Interviewer: What is the target?

Designer: A minor capsid protein from Coriobacteriales, possibly just one domain of it.

Interviewer: These are the two sequences.

Target: MSIAVDVITAGIDLATAPAECKRRQVLYARRCAFTMRKYVPVLETPLRSSEPVNSDYGAGILTWNTPYAARQYYEPMNHTDPATTDHWDEKCQREDGDDLREFARRLYMDY

Starting binder, a 75-residue minibinder: MKELIKIVKELLKELEEYPHGIESIKKKIKIEDGEFYFIFDDNIFRILLVDKNSVTMFISYDPKFVLENLLKKLQ

Co-folded model of the target and the binder:
């Protein structure tokens, strides 16, 4: 566990160090988090709301932290809001991925 | 950690061969208390760590730059 987390955290910090890259990374990570949020389950209300408090957008890290986070990510369950789902990143990729790719491309071209 | 290095090298090679994006790839590395994934599809590159109490993902707009620097750190 700690080795994998250390690799993600340390590598990301170093890999995105140039100031312009950091600015683009913050904008990109925030856009992804916001776009993805509507797909995050609300059955345990803290899951969706835990992300903004635990994320580090400058590092490109999104974090959902609740006692049942893994279960809600892996297991299909009955959801009150039909937009929400397990594997919410995969639904975001399917539904909004083209928009996010275009956003990323514009970060390079417009700035 | 040798398996991780191999996966990173494979992803870098595919990015070189397919500059418009990598075919959808989901690579899982089982660790003692969780699961660690590289998820690479046409639209969103992400490195995902799933643990009982957390889902953590690194998302980047520039996956080649990230993977190159990650490889340097692992070696």
């Amino acid at each position: 566990m700690s080795i994998a987390v250390d690799v993600i955290t340390a590598g990301i910090d170093l890999a995105t160090a140039p100031a312009e890259c950091k600015r683009r990374q913050v904008l990109y990570a925030r856009r992804c988090a916001f776009t993805m949020r509507k797909y995050v389950p609300v059955l345990e209300t803290p899951l969706r709301s835990s992300e903004p408090v635990n994320s580090d957008y400058g590092a490109g890290i999104l974090t959902w932290n609740t006692p049942y986070a893994a279960r809600q990510y892996y297991e299909p369950m009955n959801h009150t809001d039909p937009a929400t789902t397990d594997h919410w990143d995969e639904k975001c990729q399917r539904e909004d991925g083209d928009d996010l790719r275009e956003f990323a491309r514009r970060l390079y071209m417009d700035y | 950690m040798k398996e991780l290095i191999k996966i990173v090298k494979e992803l870098l090679k595919e990015l070189e061969e397919y500059p418009h994006g990598i075919e959808s790839i989901k690579k899982k590395i089982k660790i003692e208390d969780g699961e660690f994934y590289f998820i690479f599809d046409d639209n969103i590159f992400r490195i995902l760590l799933v643990d009982k109490n957390s889902v953590t993902m690194f998302i980047s707009y520039d996956p080649k730059f990230v993977l190159e620097n990650l490889l340097k750190k692992l070696q």

Where is the site?

Designer: The binder's fourth strand pairs with the target strand running from G60 to N65. Around it, target helices present hydrophobic residues such as Y28, C32, Y73 and W88, and polar ones such as D89, E90 and Q93. The binder also touches the target's N-terminal stretch. All structures and binding outcomes here are predictions, with no experimental measurements behind them.

Interviewer: Each trial mutates the incumbent, the best binder so far. Hypothetically, would V66→M make binding worse or better?

Designer: Neither, by prediction. V66, in the binder's second helix, only grazes target A15, and the longer methionine finds no steady partner. The starting design remains the incumbent.

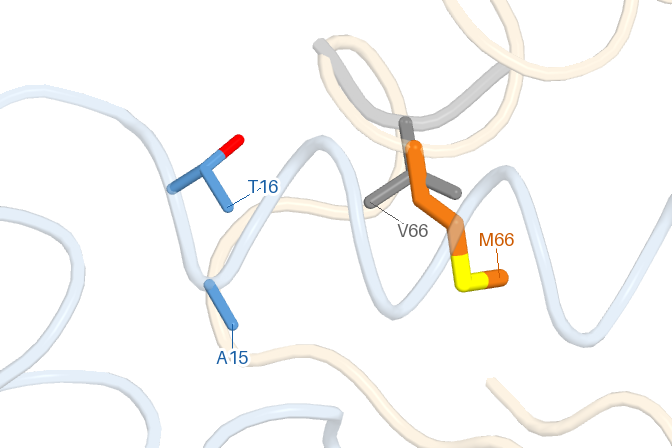
V66→M near target A15 and T16, with the old side chain gray, the new one orange and target residues blue. The close-ups each come from a single predicted structure, whose polar contacts are dashed; the description keeps to bonds found in a majority of the models.

Interviewer: Should F58→M go into affinity maturation?

Designer: It's optional; predicted binding seems unaffected. On the fourth strand, F58 lies against target I8, I12, A59 and G60, whereas methionine rests on G11. The ring's contacts appear dispensable, but the incumbent stays.

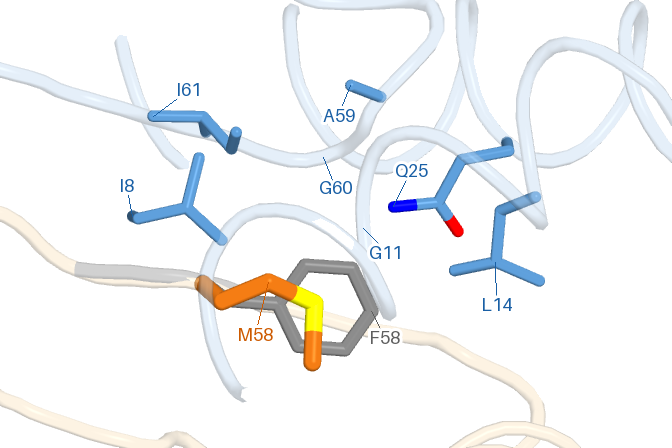
F58→M with target I8, G11, L14, A59 and G60.

Interviewer: What happens to binding with I59→V?

Designer: It is expected to stay put. Valine keeps this strand position's hydrogen bonds to target Q25 and G60 and its packing against Y28, C32 and L62, and adds A29. Either branched hydrophobic side chain seems to suit, and I59 stays.

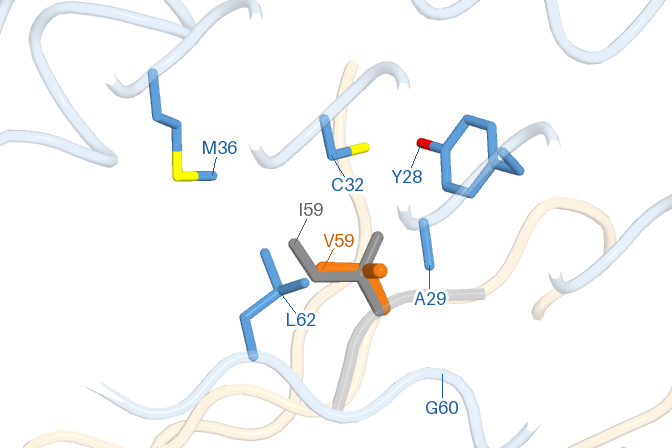
I59→V among target Y28, A29, C32 and L62.

Interviewer: Is the K52→S variant a poorer binder than the incumbent?

Designer: No, it is modelled as equivalent. K52, in a binder loop, makes a backbone hydrogen bond with target A70. Serine loses it and only brushes the nearby residues, so that bond looks nonessential. The mutation isn't kept.

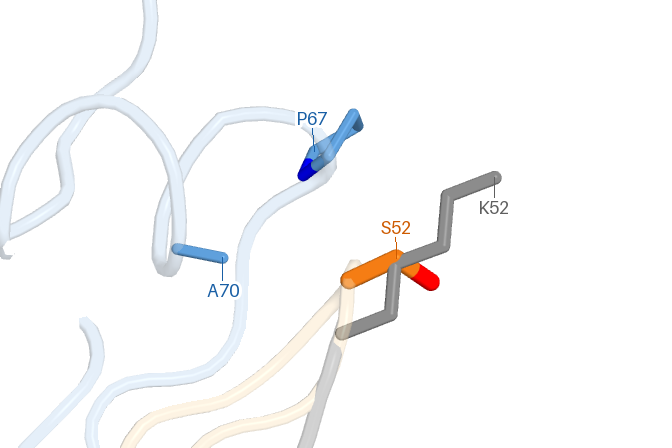
K52→S beside target P67 and A70.

Interviewer: Is M1→I expected to enhance or reduce affinity?

Designer: It is expected to do neither. The binder's first residue gives up its contact with target I3, and isoleucine makes no lasting replacement. A chain end is often mobile, which may explain the indifference. M1 stays.

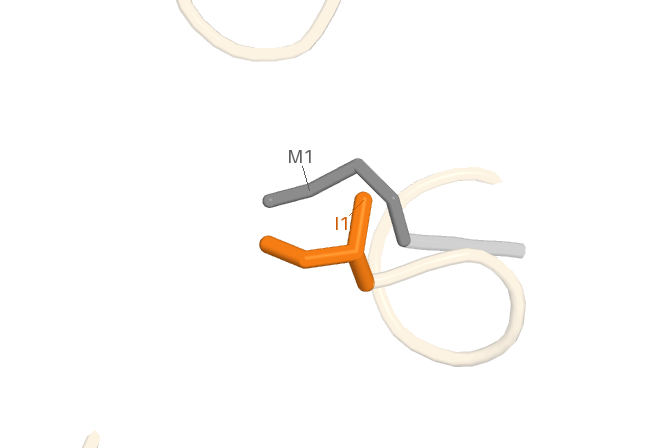
M1→I, with the old binder overlaid on the new pose and no target residue close enough to draw.

Interviewer: Is V50→Y + N53→Y + S54→F predicted to strengthen or weaken binding?

Designer: It is predicted to weaken it. V50, on the third strand, nestles against target A70, Y73 and Y74, but tyrosine keeps only Y74. The new rings at 53 and 54 reach target P67 and N65. Meanwhile, binder E35 and Y37 lose their hydrogen bonds to target Y74, and binder K26 its salt bridge to E90. The added bulk may unseat this edge, though no single mutation can be blamed. All are dropped.

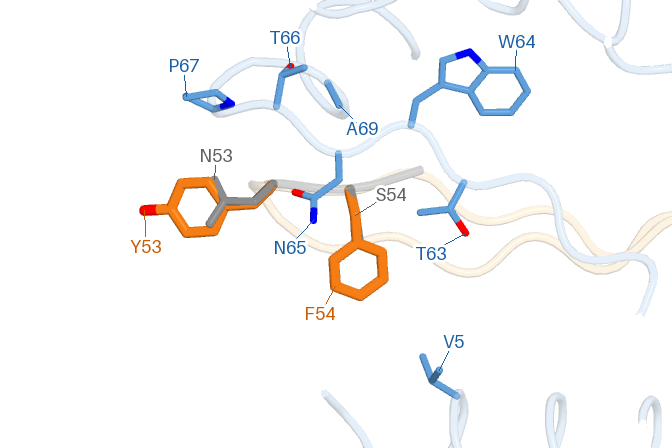
N53→Y + S54→F along target W64, N65, T66 and P67.

Interviewer: Hypothetically, would L49→A make binding worse or better?

Designer: Neither, in the model. L49, on the third strand, leans on target A4 and V5, while alanine hardly reaches A4. That hydrophobic patch seems to contribute little. The incumbent is unchanged.

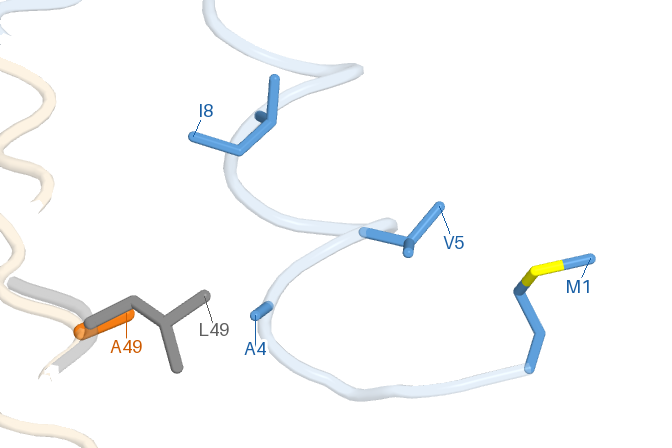
L49→A facing target M1, A4, V5 and I8.

Interviewer: Should D33→P + L70→Y + K73→Y go into affinity maturation?

Designer: They're optional; computed binding seems unaffected. Binder loop position 33 has no steady contact either way. In the second helix, L70 touches target V7, and K73 touches A10 and L14, but neither tyrosine holds on. This again suggests that the target's N-terminal stretch matters little. None is retained.

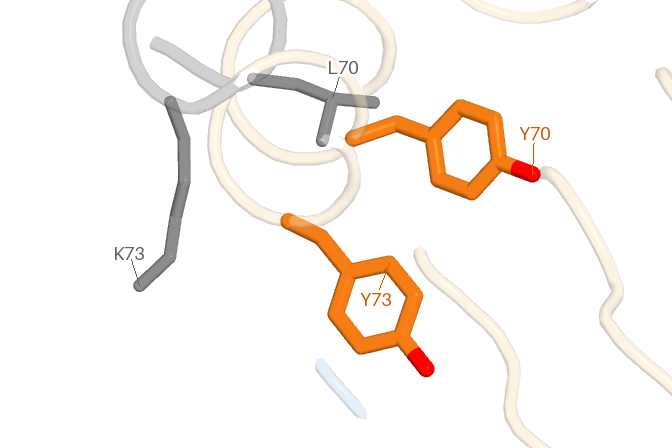
L70→Y + K73→Y, with the old binder overlaid on the new pose and no target residue within drawing range.

Interviewer: What happens to binding with G34→I + R46→H + L70→R?

Designer: It is predicted to go down. Isoleucine on the second strand just skims target A4. R70 trades target V7 for D6, T9, A10 and a salt bridge with D13. On the third strand, however, R46 has a salt bridge with target D89, and the shorter, mostly neutral histidine makes no steady contact. Both hydrogen bonds to target Y74 go too. Losing the charge pair is a plausible cause, but this trial can't isolate it. The set is discarded.

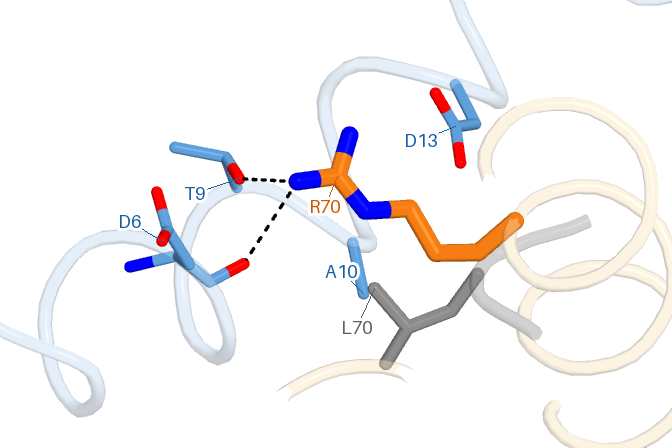
L70→R with target D6, T9, A10 and D13, the old binder overlaid on the new pose.

Interviewer: Is the L48→F + S60→V + Y61→F variant a poorer binder than the incumbent?

Designer: Yes, it is predicted to be poorer. Binder position 48 moves from target Y73 to D89, putting a nonpolar ring against a charge, and V60 makes only glancing contacts, as serine does. In the following loop, F61 lacks tyrosine's hydrogen bond to the target C21 backbone, though it adds packing on A104 and L107. The salt bridge from binder K26 to target E90 also disappears. The causes can't be separated, and nothing is carried forward.

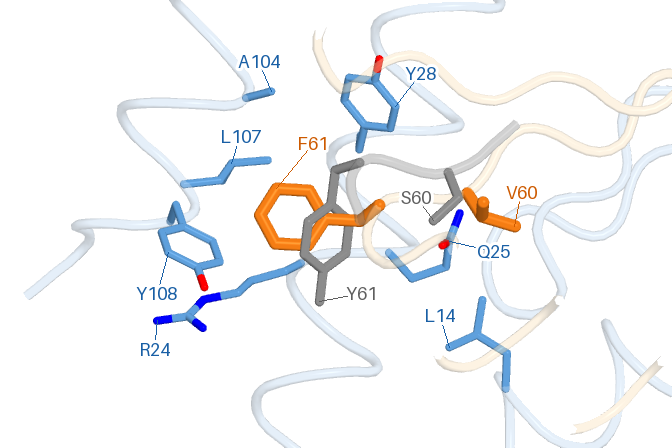
S60→V + Y61→F near target R24, Q25, Y28, A104, L107 and Y108.

Interviewer: Is D41→A expected to enhance or reduce affinity?

Designer: Neither is expected. On the second strand, alanine rests against target Q93 just as aspartate does, so the charge seems unnecessary here. D41 stays.

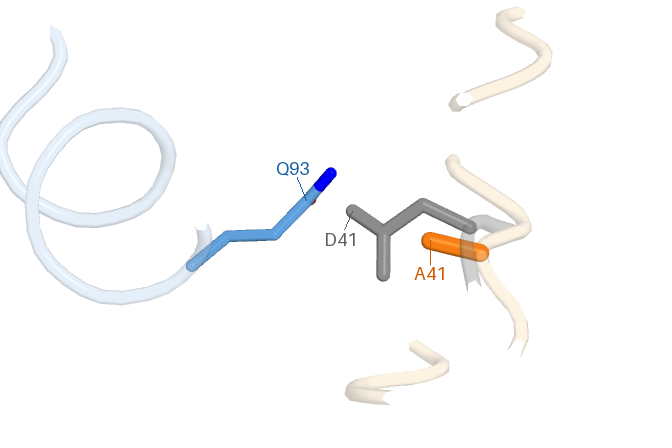
D41→A next to target Q93.

Interviewer: Is N69→Q predicted to strengthen or weaken binding?

Designer: It is predicted to strengthen it. N69, in the second helix, has no steady partner, while glutamine, one carbon longer, reaches target A59. The pose shifts: binder D41 and R46 gain hydrogen bonds to target Q93, and binder F36 leaves A4 and I8. The extra reach may favor this seating, though those Q93 bonds also appear with M1→I without benefit. This becomes the incumbent.

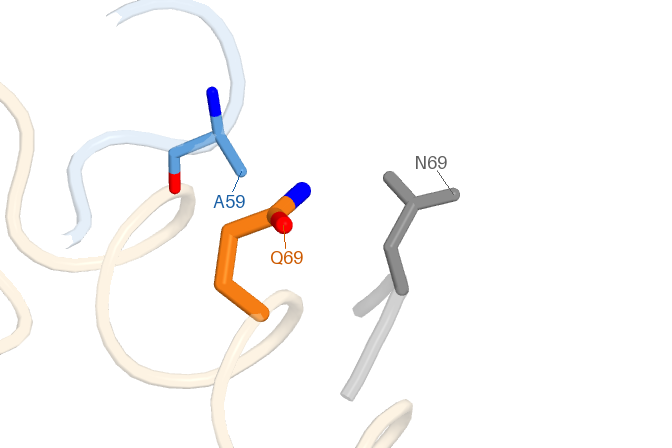
N69→Q beside target A59, with the old binder overlaid on the new pose.

Interviewer: Hypothetically, would Y61→A make binding worse or better?

Designer: Neither, according to the prediction. The tyrosine now covers target R24, Q25, Y28, A104 and Y108, and alanine retains only Y28 and Y108. Binder I59 regains a hydrogen bond to target Q25, which might compensate. Extensive contact doesn't necessarily make a side chain essential. Y61 stays.

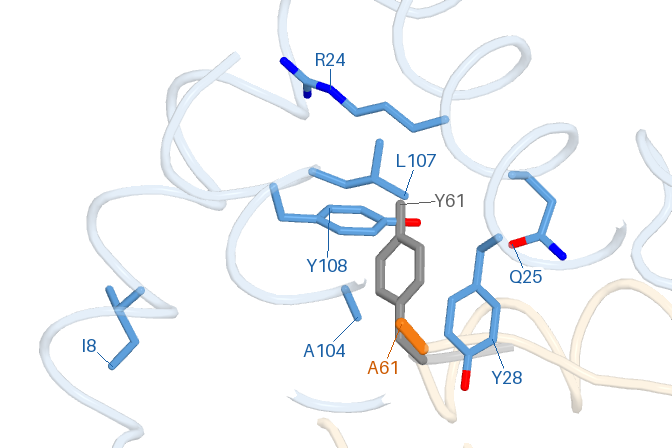
Y61→A with target R24, Q25, Y28, A104 and Y108.

Interviewer: Should R46→M go into affinity maturation?

Designer: No; it seems to undermine predicted binding. Methionine still lies against target D89 but cannot form arginine's salt bridge to it or its hydrogen bond to Q93. Together with the earlier histidine variant, this suggests the position needs a long, positively charged side chain. R46 stays.

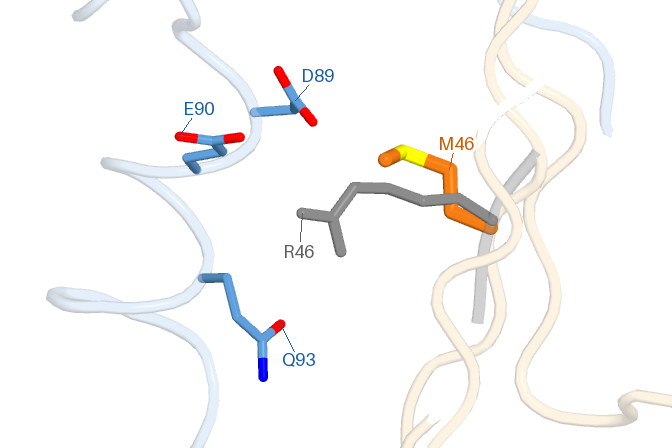
R46→M facing target D89, E90 and Q93.

Interviewer: What happens to binding with K26→R?

Designer: It is predicted to go up. On the first strand, arginine preserves lysine's salt bridge with target E90 and adds a hydrogen bond to Q93. Binder R46 now pairs with E90 too. Arginine's broad charged tip can engage several partners, which probably suits this acidic patch. The new incumbent carries N69→Q + K26→R.

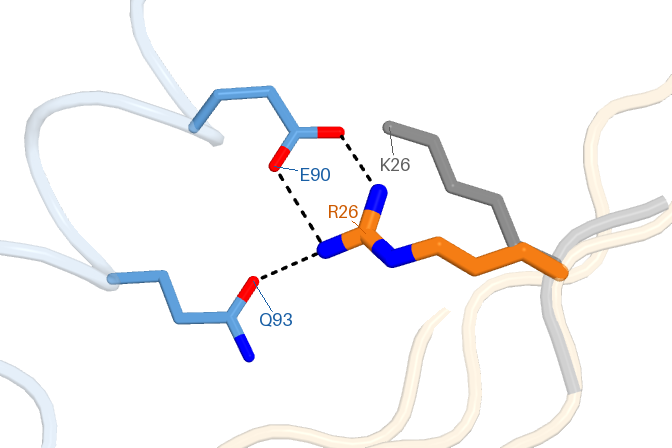
K26→R with target E90 and Q93.

Interviewer: Is the N43→A variant a poorer binder than the incumbent?

Designer: Yes, it is predicted to be far poorer. N43, in a binder loop, hydrogen-bonds to target Q93 and sits against G97 and R101. Alanine keeps G97 and makes a backbone hydrogen bond to Y28, but loses the rest, and binder R26 lets go of Q93 as well. The amide may anchor the loop in these polar surroundings, as a methyl group cannot. N43 stays.

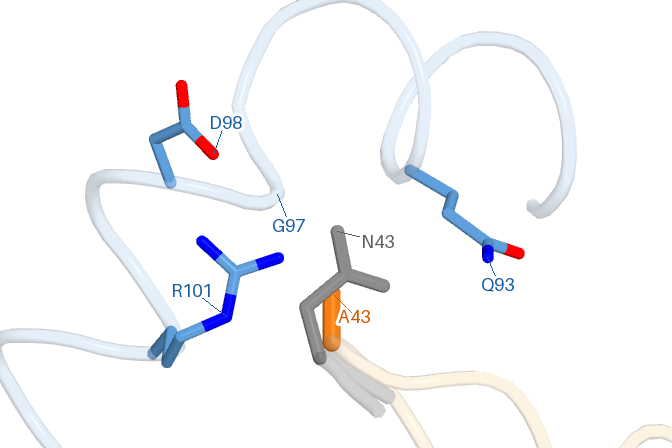
N43→A among target Q93, G97, D98 and R101.

Interviewer: Is F58→W expected to enhance or reduce affinity?

Designer: Neither is expected. In the current pose F58 touches target I61, and the larger tryptophan does no more. As with methionine, the position seems tolerant, and the incumbent stands.

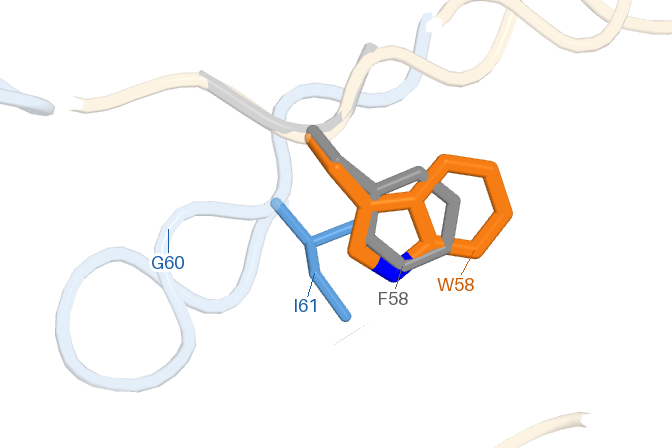
F58→W beside target G60 and I61.

Interviewer: Is K28→E + D42→P + D51→K predicted to strengthen or weaken binding?

Designer: It is predicted to strengthen it, though the mutated residues' own contacts don't explain why. Before and after, binder strand position 28 has no steady partner, loop position 42 only brushes target R101, and strand position 51 only brushes A70. Binder N43 gains hydrogen bonds to target Y28 and D98, while it and R26 lose theirs to Q93, and binder E35 loses its bond to Y74. Proline might stiffen the loop beside N43, but no mutation can be credited alone. All three are kept.

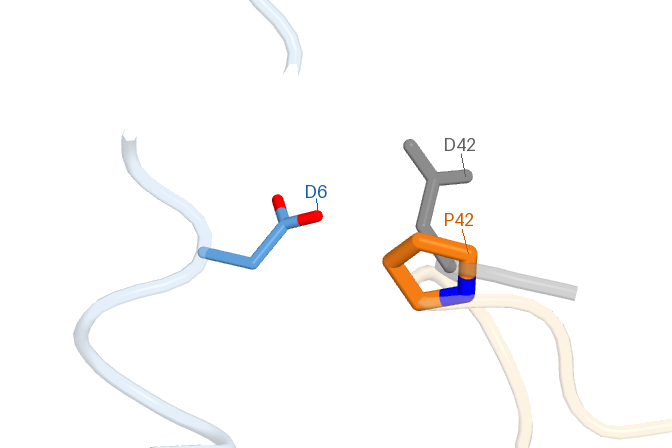
D42→P, with target D6 drawn.

Interviewer: Which design is best overall?

Designer: That one, carrying K26→R + K28→E + D42→P + D51→K + N69→Q. It is predicted to bind far better than the start, with a confidently modelled interface.

Final binder: MKELIKIVKELLKELEEYPHGIESIRKEIKIEDGEFYFIFDPNIFRILLVKKNSVTMFISYDPKFVLEQLLKKLQ

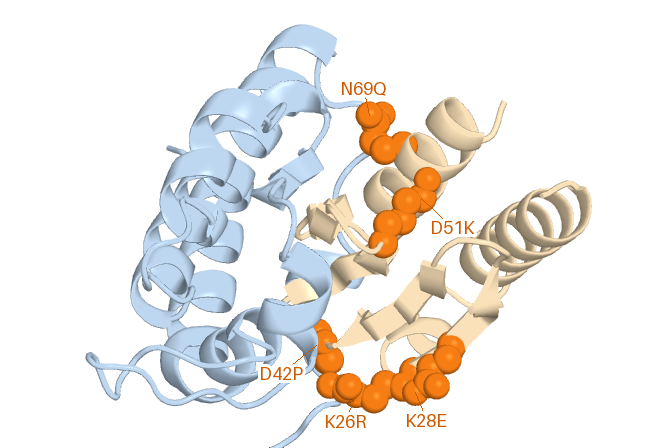
The final complex, with the target pale blue, the binder pale orange and side chains changed from the start as orange spheres.

Interviewer: So what does this target want from a binder?

Designer: The predictions favor a paired strand backed by hydrophobic side chains. Binder V55, M57 and I59 make backbone hydrogen bonds with target W64, L62 and G60, while their side chains cover W88, M36 and C32. Binder I44 and V50 extend that packing to target L100 and Y73. Of these, only 59 is tested alone, and valine serves as well.

Beside that core, the predictions favor arginines at binder 26 and 46 facing target D89 and E90, asparagine at 43 near D98 and R101, and glutamine at 69 reaching A59. The combination of E28, P42 and K51 is favored as a set. Binder positions 58 and 61 tolerate changes in size, and contacts with the target's N-terminal stretch look expendable.

They argue most strongly against trimming N43 to alanine, and also against removing the charge at 46. With less certainty about the individual culprits, they disfavor crowding aromatic rings into 50, 53 and 54, or making 48, 60 and 61 more hydrophobic together.